# A minibinder against a bacterial nuclease domain protein

The target was a bacterial Phage-Barnase-EndoU-ColicinE5/D-RelE like nuclease 2 domain-containing protein, possibly a single domain of it.

Target sequence: MDTVISVDGVPIRLTEERWFHIVENLDDMAGHYDDVLETVADPDLVLPGYRGSLIAVRNYGRKRYLFAIYRQVSCDDGFVITAYFDSKINRKRAIWKKT

Starting minibinder, 74 residues: QNNLSPDEILDRPLRIFYRALREVRRRRARRAARRRRGRSEEEDEEADARENEMLIGLLGQLLGDEMEEVLEQL

Predicted starting complex, target first:
């Protein structure tokens, strides 16, 4: 299990069990464990998610954006729900942007 | 005494999401193959954008209030 600090200063956990489920269902995520952590820790932008979840997005080039969906349970704890690559983002929805 | 782990609770709704994402990716691959035969790139990008919004909306439906309450048991 690894933990990174979100843009809000909250520790966000990525467990081995969660990572295994992601890769089991999305085989193109294999090899991108550190990219998910990097995306949560240092995104290009953050979008609002559903019911208080957040979506960290980082551009990995070649029309590939990594989306890491996470939740902050408290100021001291959070976790990654899932992650996937996508080719489009709606930057107008962003609630946080890297300057 | 039916305390499920966080991963067990997330498993079913996320599998539905992953199935939808894989279907979207298959459609995109078919569009890309047609584009090699001279199809418009702009129409494909509009379809990609609609699919992205659908995927985000689906994830929100699957992880609603009841899932949020269970996730707080983590």
């Amino acid at each position: 299990m690894d933990t990174v600090i979100s843009v809000d200063g909250v520790p966000i956990r990525l467990t081995e069990e969660r990572w295994f489920h992601i890769v089991e269902n999305l085989d193109d995520m294999a090899g991108h464990y550190d990219d998910v952590l990097e995306t949560v820790a240092d995104p290009d932008l953050v979008l609002p998610g559903y019911r208080g979840s957040l979506i960290a997005v980082r551009n990995y080039g070649r029309k590939r954006y990594l989306f890491a969906i996470y939740r902050q349970v408290s100021c001291d704890d959070g976790f990654v729900i899932t992650a996937y690559f996508d080719s489009k983002i709606n930057r107008k929805r962003a609630i946080w942007k890297k300057t | 005494q039916n305390n499920l782990s966080p991963d067990e609770i997330l498993d079913r709704p996320l599998r539905i999401f992953y199935r939808a994402l894989r279907e979207v990716r298959r459609r995109r691959a078919r569009r890309a193959a047609r584009r090699r035969r001279g199809r418009s790139e702009e129409e494909d990008e509009e379809a990609d954008a609609r699919e992205n919004e659908m995927l985000i909306g689906l994830l929100g439906q699957l992880l609603g209030d009841e899932m949020e309450e269970v996730l707080e048991q983590l």

The site combined target helices, carrying Glu17, Arg18, His21 and Leu26, with strands bearing hydrophobic residues such as Ile69, Phe79, Ile81 and Tyr84. Target loops supplied Arg51, Lys88 and Asn90. All structures and outcomes here were predictions, with no affinity measurements behind them. Each variant was made from, and compared with, the parent sequence, meaning the best binder up to that point.

## Helix 2 and the C-terminal region

If p.Asp65Ser and p.Leu74Ile were introduced into the binder, predicted binding stayed about the same. Binder residue 65 lost its salt bridge to target Arg51, while Ile74 kept leucine's contact with target Phe79 and also reached Val73. Added packing may have offset the lost charge pair, but neither substitution was tested alone, and neither was kept.

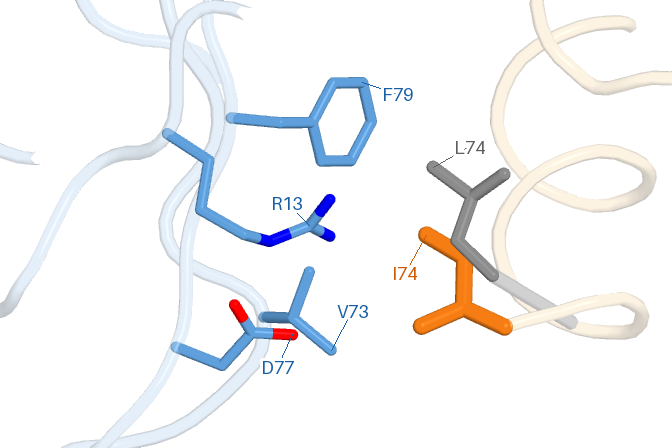
The p.Leu74Ile substitution, with the old side chain gray, the new one orange, and target residues including Val73 and Phe79 blue. These views use one predicted model apiece and draw its polar contacts as dashes; the text follows the consensus of the predictions, so the two can differ.

With p.Glu53Asp, the binder was expected to bind much as before. Binder Glu53 had only grazed target Asn90, whereas the shorter aspartate lay against it and formed a hydrogen bond. The new contact brought no clear advantage, and the parent sequence stood.

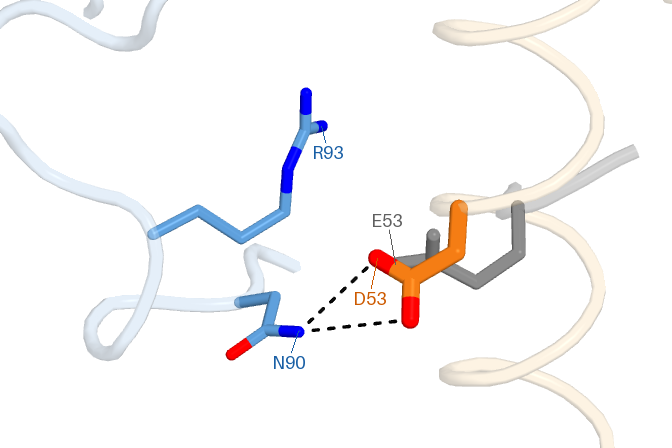
Binder p.Glu53Asp beside target Asn90 and Arg93.

For the variant combining p.Glu45Tyr and p.Asn52Asp, the computed verdict was destabilizing for binding. Binder Tyr45 lacked glutamate's salt bridge to target Lys63. Binder Asn52 had hydrogen-bonded to the backbone of target Lys88, while aspartate instead put a negative charge near target Asp86. Lost attraction or new repulsion could have been responsible, and both substitutions were dropped.

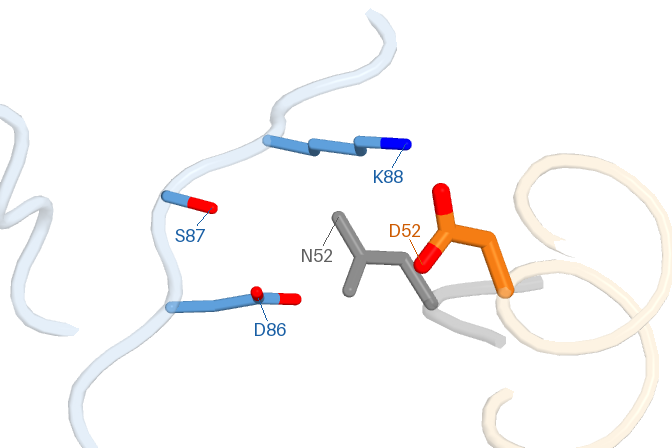
Binder p.Asn52Asp with target Asp86, Ser87 and Lys88.

When p.Gly60Met was introduced, predicted binding improved greatly. Glycine, having no side chain, had scarcely reached target Tyr50. Methionine settled against target Gly49, Tyr50 and Ile55, and binder Asp65 gained packing and a hydrogen bond with the same tyrosine. The flexible, nonpolar side chain probably covered strand surface that glycine had left open. This variant became the parent sequence.

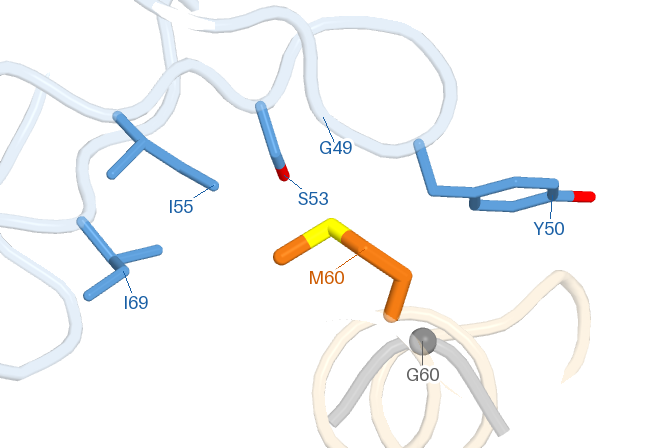
Binder p.Gly60Met among target Gly49, Tyr50, Ile55 and Ile69.

## The face of helix 1

With p.Asp11Glu, the binder was predicted to bind less avidly. Binder Asp11 had formed a salt bridge with target Arg18, and had both hydrogen-bonded to and rested against target His21. Glutamate kept the charge but held no lasting contact, suggesting that one extra methylene misplaced the carboxylate. Aspartate was retained.

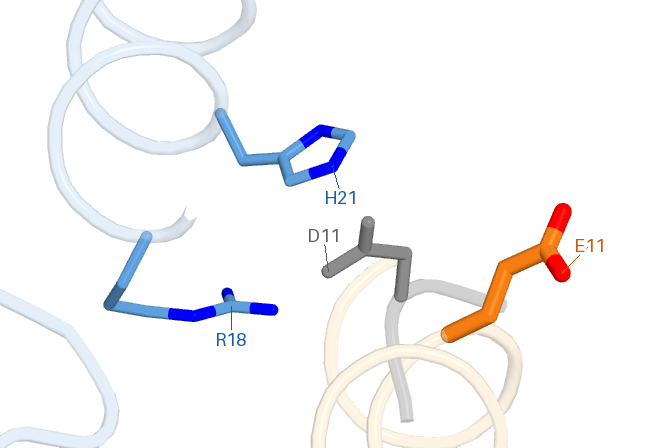
Binder p.Asp11Glu beside target Arg18 and His21.

The variant carrying p.Leu21Ile and p.Arg28Tyr was computed to be strongly destabilizing for binding. Binder Ile21 still met target Leu26 and Tyr84, while Tyr28 replaced a salt bridge to target Asp86 with a hydrogen bond and packing. Farther away, binder Asp11 lost its bridge to target Arg18, and binder Asp65 left target Tyr50. The missing charge or isoleucine's branching near the helix backbone might have been the cause. The pair was discarded.

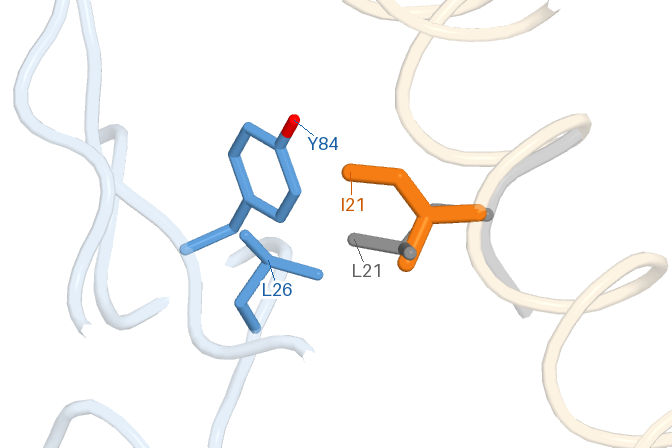
Binder p.Leu21Ile with target Leu26 and Tyr84.

If p.Leu14Met and p.Leu21Glu were introduced, predicted binding weakened sharply, and the binder could no longer be placed reliably. In the parent sequence, which was retained, Leu14 lay against target Ile81 and Thr82, and Leu21 against target Leu26 and Tyr84. Putting a carboxylate on that hydrophobic patch was a plausible cause, though a contribution from methionine could not be excluded.

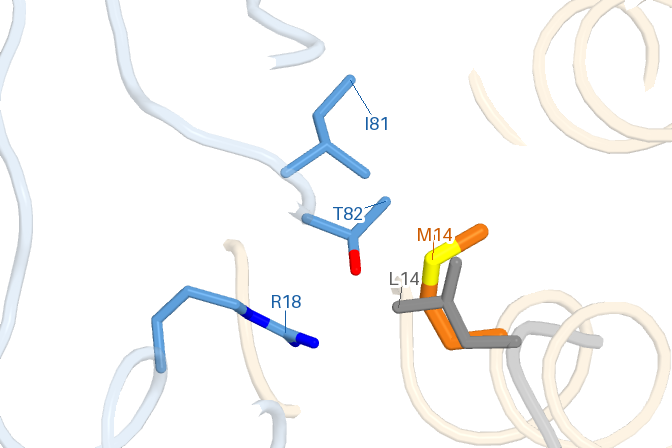
Binder p.Leu14Met with target Arg18, Ile81 and Thr82.

With p.Arg22Ile, the modelled binder held the target about as well as before. Arginine's hydrogen bond to the backbone of target Asn25 gave way to a glancing contact, while binder Arg28 gained a hydrogen bond to target Ser87. The original bond appeared dispensable, but the substitution was not adopted.

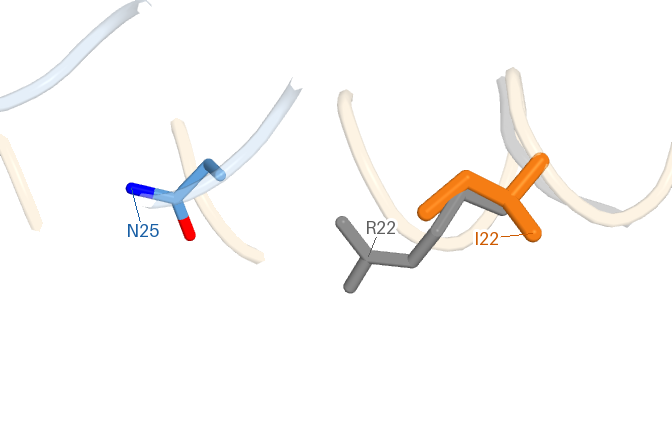
Binder p.Arg22Ile beside target Asn25.

## Charged residues around the hydrophobic patch

For p.Glu53Ser, the predicted verdict was strongly destabilizing for binding. In this parent sequence, Glu53 lay against target Asn90 and hydrogen-bonded to it, whereas serine made no persistent contact. Binder Glu45 also stopped packing against target Lys88. Because aspartate had been tolerated earlier, losing the negative charge seemed a likelier explanation than shortening alone. Glutamate stayed.

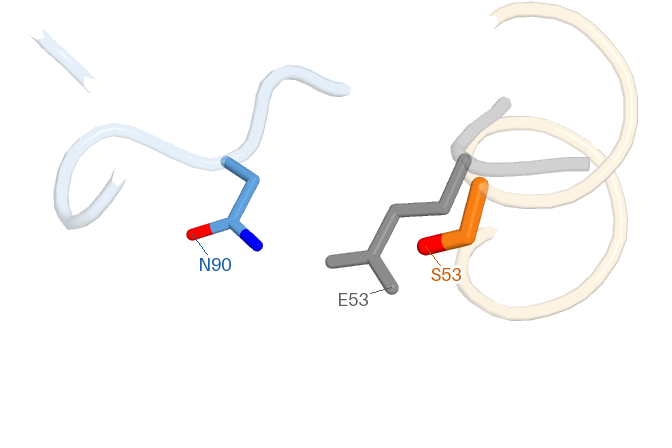
Binder p.Glu53Ser beside target Asn90.

When p.Asp7Glu and p.Ala49Gln were introduced together, predicted binding improved. Binder residue 7 still touched target Glu17 but shed the close approach of like charges, along with its salt bridge to target Arg18. Binder Gln49 only brushed target Lys88, Ile89 and Asn90, where alanine had packed against the lysine. Elsewhere, binder Tyr18 gained a hydrogen bond to target His21, and binder Ile56 and Leu71 reached target Phe67 and Ile81, respectively. These indirect gains may have mattered, though neither substitution could be credited alone. Both entered the parent sequence.

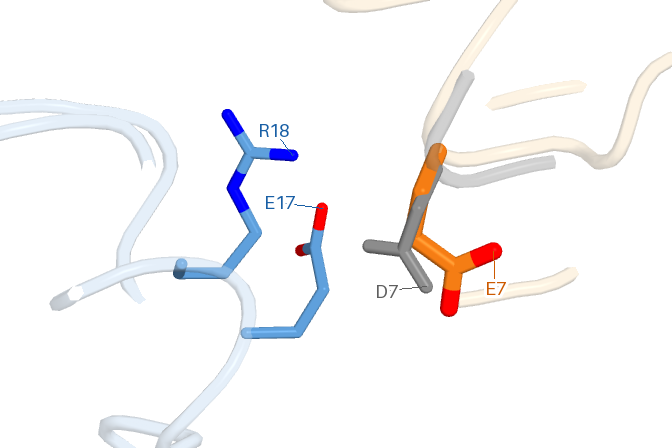
Binder p.Asp7Glu with target Glu17 and Arg18.

With p.Asp48Tyr and p.Leu74Phe, the binder was expected to bind essentially as before. Binder residue 48 still leaned on target Lys88. Binder residue 74 kept its packing against target Phe79 and its backbone hydrogen bond to target Arg13. The aromatic rings found no new partners and were not carried forward.

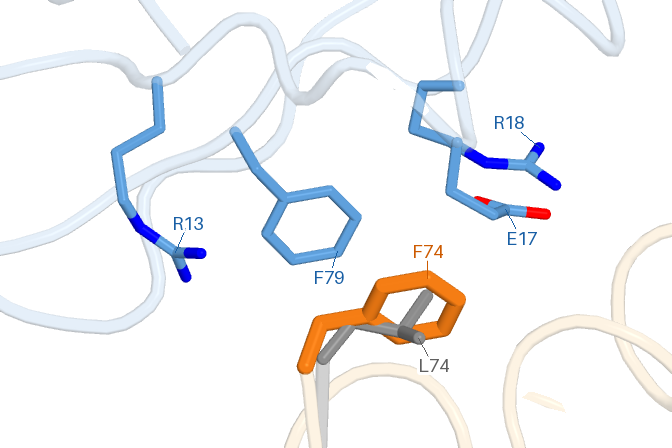
Binder p.Leu74Phe with target Arg13, Glu17, Arg18 and Phe79.

The variant pairing p.Arg28Lys with p.Glu45Gln came out as strongly destabilizing for modelled binding. Binder Lys28 hydrogen-bonded to target Ser87 instead of pairing with Asp86, and neutral Gln45 gave up salt bridges to target Lys63 and Lys88. Binder Asp11 also lost its hold on target Arg18 and His21. The combined loss of charge pairs probably accounted for the decline, and the parent sequence was kept.

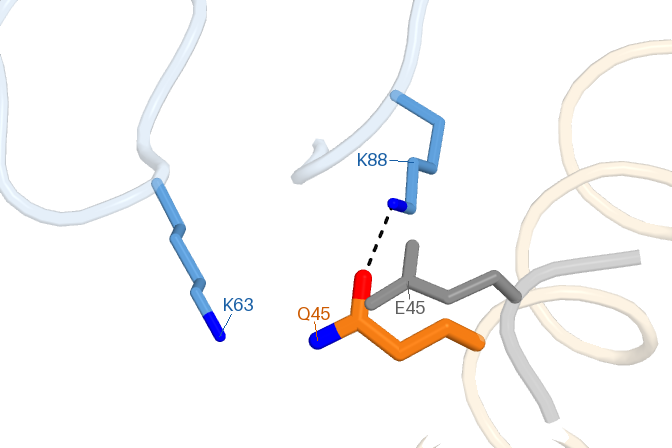
Binder p.Glu45Gln beside target Lys63 and Lys88.

## The target strands and their margins

If p.Leu10Phe was introduced, predicted binding weakened. The ring kept leucine's contact with target Ile81 and added Phe79. However, binder Asp11 lost its hydrogen bond to target His21, and target Tyr50 lost both packing from binder Met60 and the hydrogen bond with binder Asp65. The bulkier residue may have shifted the binder, so leucine was retained.

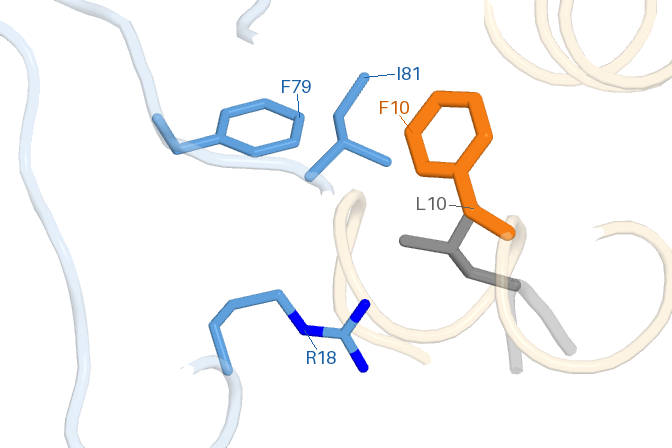
Binder p.Leu10Phe among target Arg18, Phe79 and Ile81.

With p.Asn52Ser and p.Glu53Asp, the binder was predicted to bind more avidly. Binder Ser52 stayed against target Lys88 and added a hydrogen bond to target Asp86, while Asp53 only skimmed target Asn90, to which glutamate had hydrogen-bonded. A small hydroxyl group plausibly suited the nearby carboxylate. Although p.Glu53Asp had been neutral in an earlier background, serine was never tested alone. The pair joined the parent sequence.

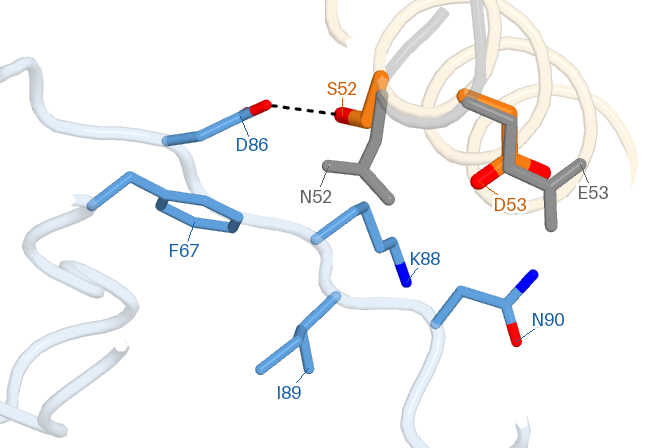
Binder p.Asn52Ser and p.Glu53Asp with target Asp86, Lys88 and Asn90.

For p.Glu8Gln, the computed verdict was neutral for binding. Neither side chain made sustained contact with the target, which probably explained why removing the charge mattered little. The parent sequence was unchanged.

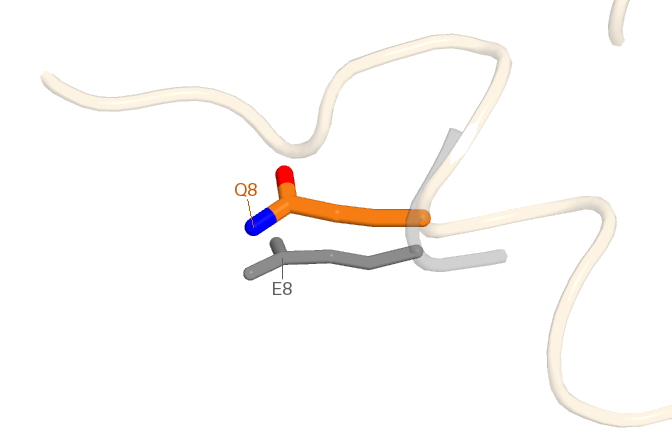
Binder p.Glu8Gln, with no target residue near enough to be drawn.

When p.Met60Gly and p.Leu71Ala were introduced, predicted binding weakened. Glycine gave up methionine's packing against target Gly49, Tyr50 and Ile55, and alanine lost leucine's contacts with target Arg71, Phe79 and Ile81. This agreed with the earlier gain from binder Met60, although the share due to Leu71 was not isolated. Neither substitution was kept.

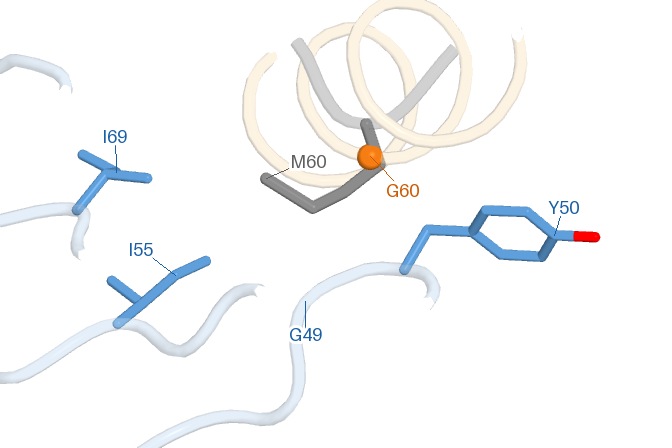
Binder p.Met60Gly with target Gly49, Tyr50, Ile55 and Ile69.

## The whole interface

The best design carried p.Asp7Glu, p.Ala49Gln, p.Asn52Ser, p.Glu53Asp and p.Gly60Met. It was predicted to bind far better than the starting minibinder, with a confidently modelled interface.

Final sequence: QNNLSPEEILDRPLRIFYRALREVRRRRARRAARRRRGRSEEEDEEADQRESDMLIGLLMQLLGDEMEEVLEQL

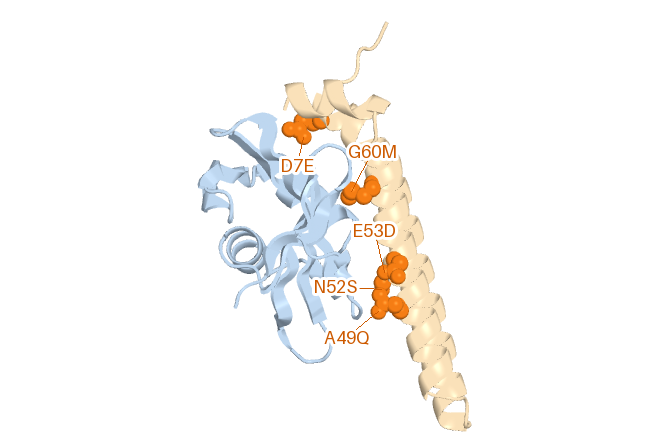
The final complex, with the target pale blue, the binder pale orange, and side chains differing from the start as orange spheres.

The predictions favored nonpolar cover for the target's strands. The clearest case was binder Met60 over target Gly49, Tyr50 and Ile55, accompanied by binder leucines 10, 14, 21 and 71 around target Ile81 and Tyr84. Around this core, they favored a short acid at binder position 11, facing target Arg18 and His21, and either acid at position 53. Paired substitutions gave less direct support for binder Arg28 and Ser52 beside target Asp86, and for binder Glu45 beside target Lys88.

Binder positions 8, 22, 48, 65 and 74 tolerated the substitutions tried. The predictions disfavored a longer acid at binder position 11, an aromatic ring at 10, serine at 53 and glycine at 60. Less certainly, they also argued against placing an acid at 21, on the hydrophobic patch, or at 52, next to target Asp86.